# A nanobody against flagellar assembly factor FliW

The starting design is a 115-residue nanobody that sits on FliW of *Clostridium beijerinckii*, mainly through CDR2 and CDR3.

Target: MKFISKVHGEITYDEKNIIIFNKGILGFDELKRFILIELEEYEPFKLLHSLEDDGVGLIVTSPYDFFEDYELKLSEDIINNLKIEMPKDVMVITTITLNSEAKKITTNLQGPIIINISNNLGEQIILDNSKYKIKQPLIGE

Starting design: QLQLVESGGGLVQAGGSMRLSCAASRNIASGGMGWHRQAPGKQRELVAKILIVIISYADSVKGRFTISRDNTKNTVYLQMNSLKVEDTAVYYCAALDLYPLETYWGQGTQVTVSS

Predicted starting complex, target first:
Amino acid sequence: MKFISKVHGEITYDEKNIIIFNKGILGFDELKRFILIELEEYEPFKLLHSLEDDGVGLIVTSPYDFFEDYELKLSEDIINNLKIEMPKDVMVITTITLNSEAKKITTNLQGPIIINISNNLGEQIILDNSKYKIKQPLIGE
Amino acid sequence: QLQLVESGGGLVQAGGSMRLSCAASRNIASGGMGWHRQAPGKQRELVAKILIVIISYADSVKGRFTISRDNTKNTVYLQMNSLKVEDTAVYYCAALDLYPLETYWGQGTQVTVSS
Repeated sequence: MKFISKVHGEITYDEKNIIIFNKGILGFDELKRFILIELEEYEPFKLLHSLEDDGVGLIVTSPYDFFEDYELKLSEDIINNLKIEMPKDVMVITTITLNSEAKKITTNLQGPIIINISNNLGEQIILDNSKYKIKQPLIGE
Repeated sequence: QLQLVESGGGLVQAGGSMRLSCAASRNIASGGMGWHRQAPGKQRELVAKILIVIISYADSVKGRFTISRDNTKNTVYLQMNSLKVEDTAVYYCAALDLYPLETYWGQGTQVTVSS
């Protein structure tokens, strides 16, 4: 399958890797169908791109690659909505906000995206823990 | 368009050191830069890269090679120590853009390690 992004150019994807966000993502409530693309030369960063808006593509990463103490507890609602049966079903990603200065690049630790990798259902949640920032710098200062 | 200018290659004896430089024609701080190499009769392989804040090395060069970046000069460096004959290759600078997803290549510089 092929898709042309206004931002990222031509993207090849497998239809079985489509992720459904029944509630959309914050700022894009109407967009439901996304693809998560592994970027071999861009590890550990990935591309989460809408299939419904060719201008909406987000750079994402695993927060655990940068913040070893990062913790979250999933509510019963999220577990039920995503049909999570085992801890290994869960992938956690956070969005990256790019900046021309590397020390100003941030990730949203307050609003992680939860994906059940067994059924490709996803939901973005908002943590109520005040220690996690929406604009957490990737470079520790 | 992005232009990459490599320098620093040449002939060196085994056990020696060499430093490669690659200057980019514009700032790509939100992307990445790195080095690949291609030995005669082999496929091009990653040597080292910096992507945003993540530094990666090929296993064959860990502990001997060091990649660094000077964002004020849009320049990436590869310090190569304890060189081996197996390190003989053409070394290519690469720049990794995110918007669009594109990789730019330099012309390459020959590194020859003599026994």

Its CDR2 covers a hydrophobic patch around target F45 and F66, while CDR3 lies along target H8, Y42 and L98. Numbering is sequential along each chain and follows no antibody scheme. All structures and binding effects here are computed, not measured.

## The CDR2 and CDR3 core

What does L98N do to the strength of the complex? It is predicted to weaken it greatly. Binder L98 rests against target Y42 and L98 and makes a backbone hydrogen bond to target H8. With asparagine, no reliable pose emerges, suggesting that this greasy site suits a small polar amide poorly.

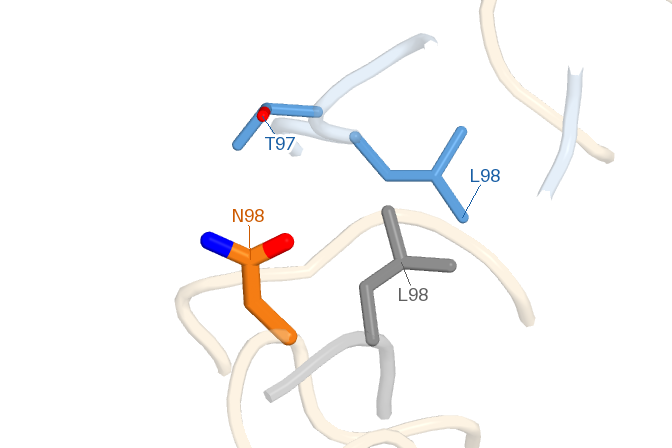
L98N near target T97 and L98, with the old binder overlaid on the new pose, the old side chain gray, the new one orange and target residues blue. Here and below, any dashes link polar atoms that lie close in one sampled model; the text follows the consensus of the predictions, so the two can differ.

Do V53A and L98H push affinity up or down? Far down, in the prediction. Alanine shortens a valine that touches target F66 and I139, and histidine puts a polar ring in place of the leucine beside target Y42. The binder cannot be placed with confidence, and either mutation could be responsible.

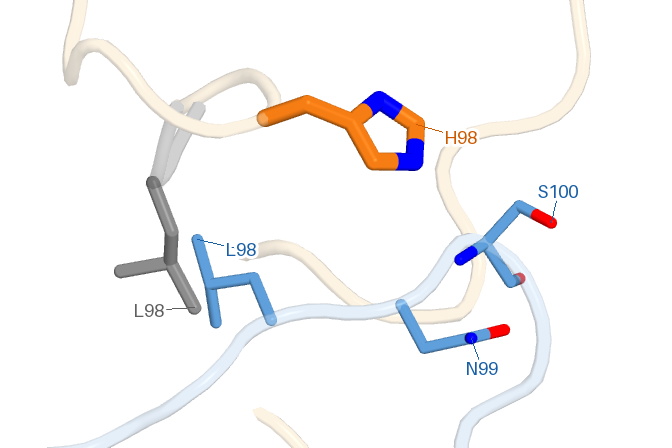
L98H near target L98, N99 and S100, with the old binder overlaid on the new pose.

Do K49Y and I52M make a better or a worse binder? A far worse one, as modelled. Binder K49 hydrogen-bonds to the backbone of target E41, and binder I52 lies against target F45 and I105. Losing the amine or the branched shape might matter, but the new pose is too uncertain to say.

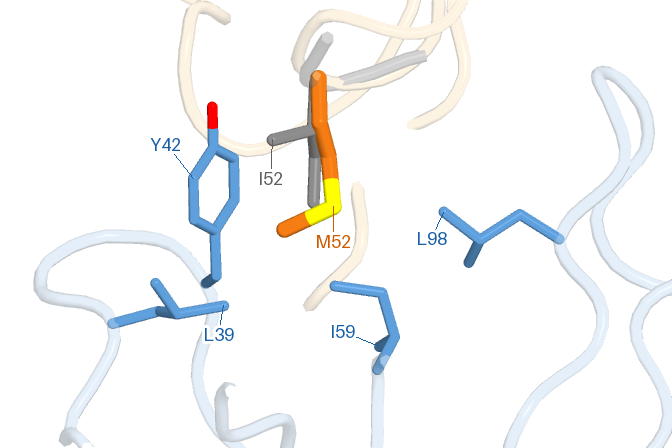
I52M near target L39, Y42, I59 and L98, with the old binder overlaid on the new pose.

Is a design with L96Y and D97L at least as good as the current lead? Yes, it is predicted to surpass it, and both mutations carry forward. Tyrosine keeps the contact with target Y42 and adds target E41, while position 97 retains its backbone hydrogen bond to Y42. Removing an aspartate near the target's glutamates may also help, though neither mutation is tested alone.

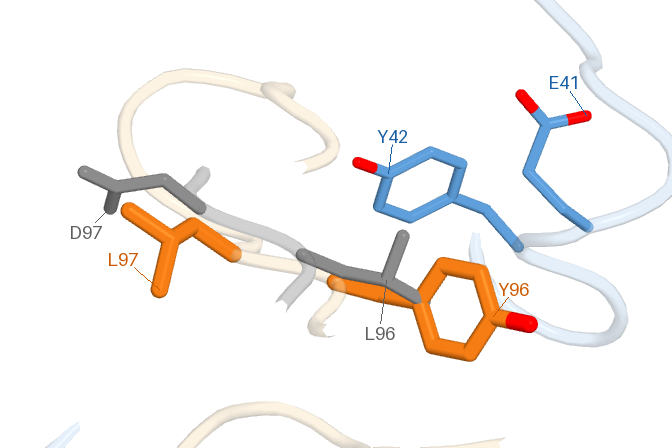
L96Y and D97L beside target E41 and Y42.

## The CDR3 tip and the CDR2 patch

How does P100T affect the strength of the complex? It weakens it slightly in the model. Proline sits against target V7 and H8, whereas threonine only grazes H8, and binder L101 loses its backbone hydrogen bond to that histidine. The rigid ring may help shape this turn.

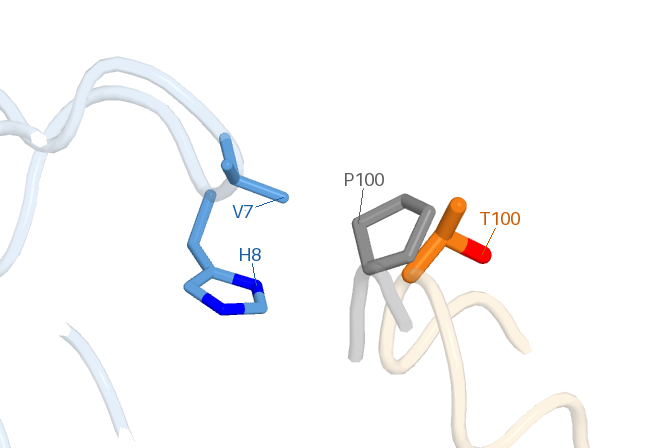
P100T beside target V7 and H8.

Which way do L51I and P100Y move affinity? Down, by the prediction. Isoleucine keeps leucine's contact with target F45 but loses target Y42, and tyrosine merely brushes target V7 and H8, where proline fits closely. Binder L97 also loses its backbone hydrogen bond to target Y42, which suggests a shifted loop.

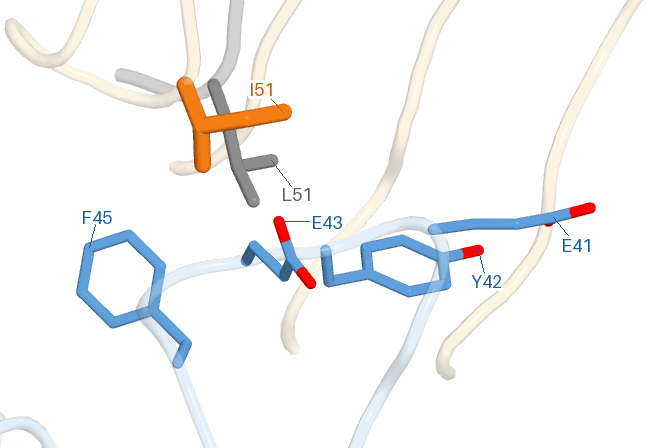
L51I among target E41, Y42, E43 and F45.

Does L51I alone give a better or a worse binder? A slightly better one, as computed, and it becomes the current lead. Both isomers touch target Y42 and F45, so the contacts do not explain the gain. The result does point to P100Y as the likely liability in the previous design.

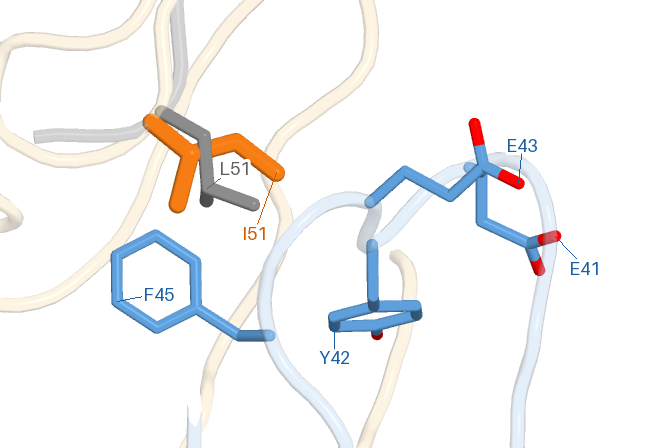
L51I with target E41, Y42, E43 and F45 around it.

Does a design with V53F and Y96R measure up to the current lead? No, it is predicted to fall far short, and it finds no dependable pose. Phenylalanine may crowd the valine's place against target F66 and I139, or arginine may fit poorly where tyrosine meets target E41 and Y42.

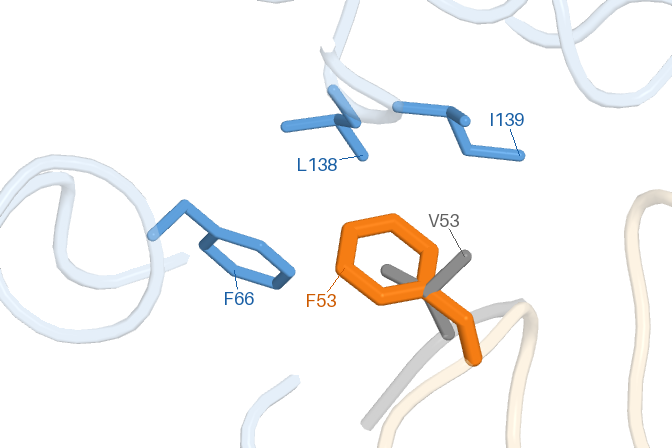
V53F near target F66, L138 and I139.

## CDR3 and the CDR1 edge

What does L97V do to the complex? It is expected to weaken it. The backbone hydrogen bond to target Y42 survives, so the direct contact offers no explanation. Binder K49 trades hydrogen bonds to the backbone of target E40 and E43 for salt bridges with target E41 and E43, hinting that valine changes how the binder is seated.

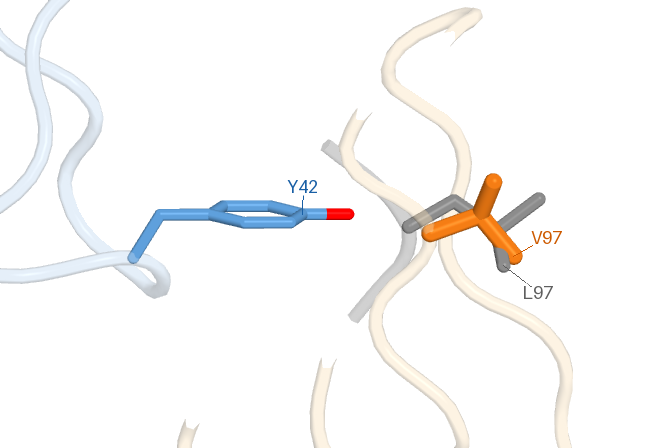
L97V beside target Y42.

Do A29Q and Y99E raise or lower affinity? They raise the predicted affinity, and both join the current lead. Alanine hardly reaches the target, while glutamine lies against target A102 and hydrogen-bonds to its backbone. Position 99 moves from target V7 to target L98, and binder P100 eases away from target V7 and H8. The new CDR1 anchor is a plausible cause, but its share cannot be separated.

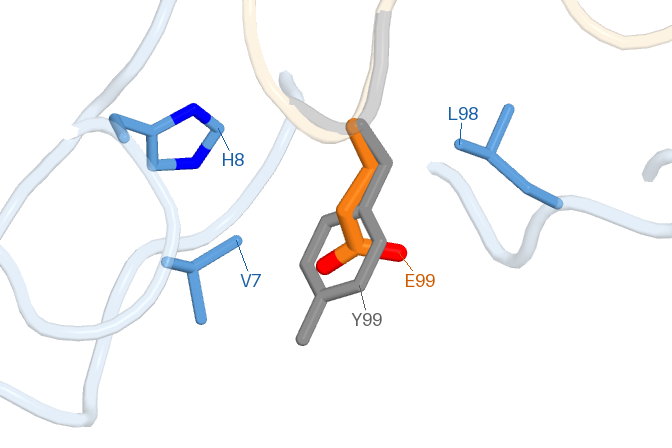
Y99E near target V7, H8 and L98.

Is the binder better or worse with Y96N and L98M? Neither: it is predicted to be comparable, and the current lead stays. Asparagine touches target E41 and Y42 as tyrosine does. Methionine keeps leucine's contacts with target Y42, F45 and L98 and adds target I59, while binder T103 loses its hydrogen bonds to target Y42. Both mutations may be tolerated, or their effects may cancel.

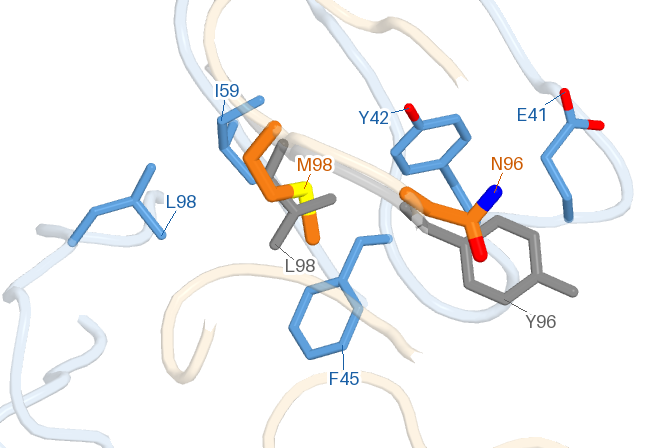
L98M and Y96N among target E41, Y42, F45, I59 and L98.

Can a design with Q29W and T103L match the current lead? No, it falls far short in the model. Tryptophan still touches target A102 but lacks glutamine's hydrogen bond. Leucine rests on target E41 and Y42, giving up threonine's hydrogen bonds to Y42. Hydrophobic contact seems a poor substitute at one or both sites.

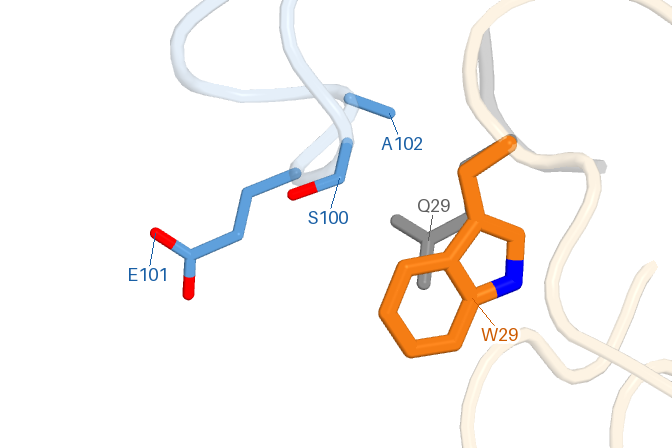
Q29W beside target S100, E101 and A102.

What happens to the strength of the complex with S30N and P100N? It is predicted to drop sharply. Serine skims target L98, N99 and I105, and its replacement settles against target S100. Position 100 stays at the fringe of target V7 and H8. The cost may be indirect, since binder N27 loses its hydrogen bond to the backbone of target S100 and binder I51 leaves target Y42.

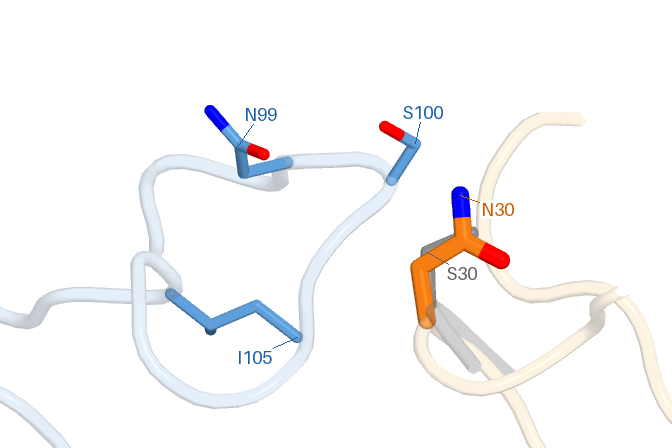
S30N near target N99, S100 and I105.

Does affinity go up or down with Q29G and L101M? Down, as computed. Glycine gives up glutamine's hold on target A102, and binder N27 again loses its hydrogen bond. Methionine preserves leucine's backbone bond to target H8 and its contacts with target Y42 and L47, adding target L39. That makes Q29G the likelier cause, though it is not isolated.

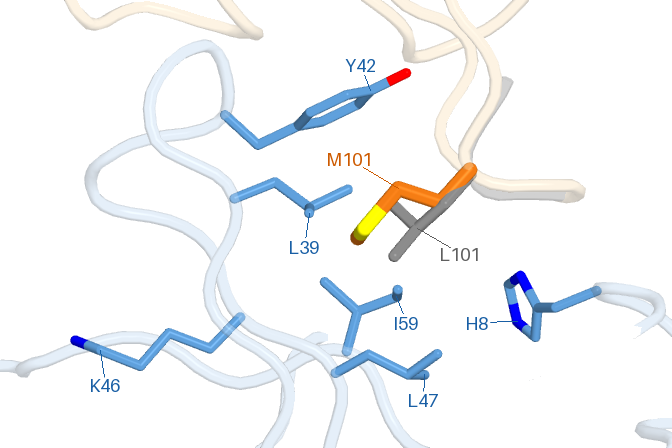
L101M among target H8, L39, Y42 and L47.

Do I28L and E99R leave the binder better or worse? Far worse, according to the prediction. Neither residue at position 28 holds a lasting contact, and arginine touches target L98 just as glutamate does, so these contacts explain little. Binder N27 and K49 lose hydrogen bonds to the backbone of target S100 and E40, respectively, perhaps because the loops shift.

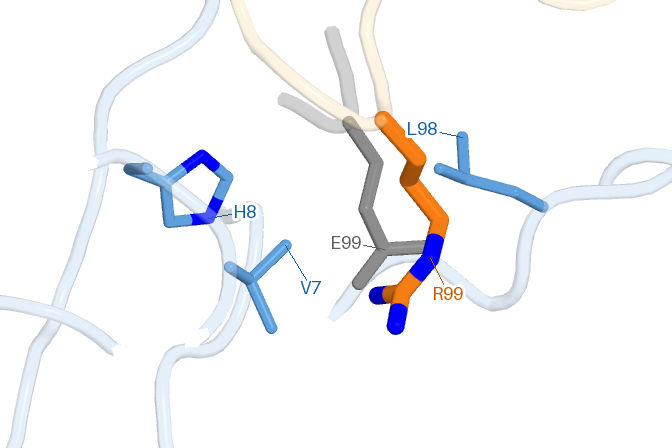
E99R near target V7, H8 and L98.

## The whole interface

The best design overall carries A29Q, L51I, L96Y, D97L and Y99E. It is predicted to be far better than the start, with moderate confidence in its modelled interface.

Its sequence: QLQLVESGGGLVQAGGSMRLSCAASRNIQSGGMGWHRQAPGKQRELVAKIIIVIISYADSVKGRFTISRDNTKNTVYLQMNSLKVEDTAVYYCAAYLLEPLETYWGQGTQVTVSS

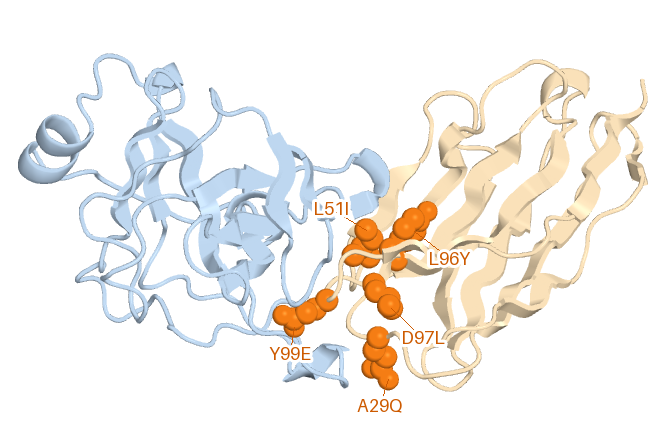
The whole final complex, with the target pale blue, the binder pale orange and side chains that differ from the start as orange spheres.

What does FliW want from a binder? The predictions favor branched hydrophobic side chains at binder positions 51 to 54, covering target Y42, P44, F45, F66, I105 and I139. In CDR3 they favor a nonpolar residue at 98, leucine or perhaps methionine, and leucine over valine at 97. Binder Y96, L101 and T103 gather around target Y42, though position 96 may not need a ring.

Around that core, the predictions favor hydrogen-bonding side chains that reach the target's backbone: binder K49 to target E40, E41 and E43, binder N27 to target S100, and binder Q29 to target A102. They argue against polar residues at binder position 98, replacing binder P100, and trading hydrogen bonds for bulk, although much of that evidence comes from paired mutations.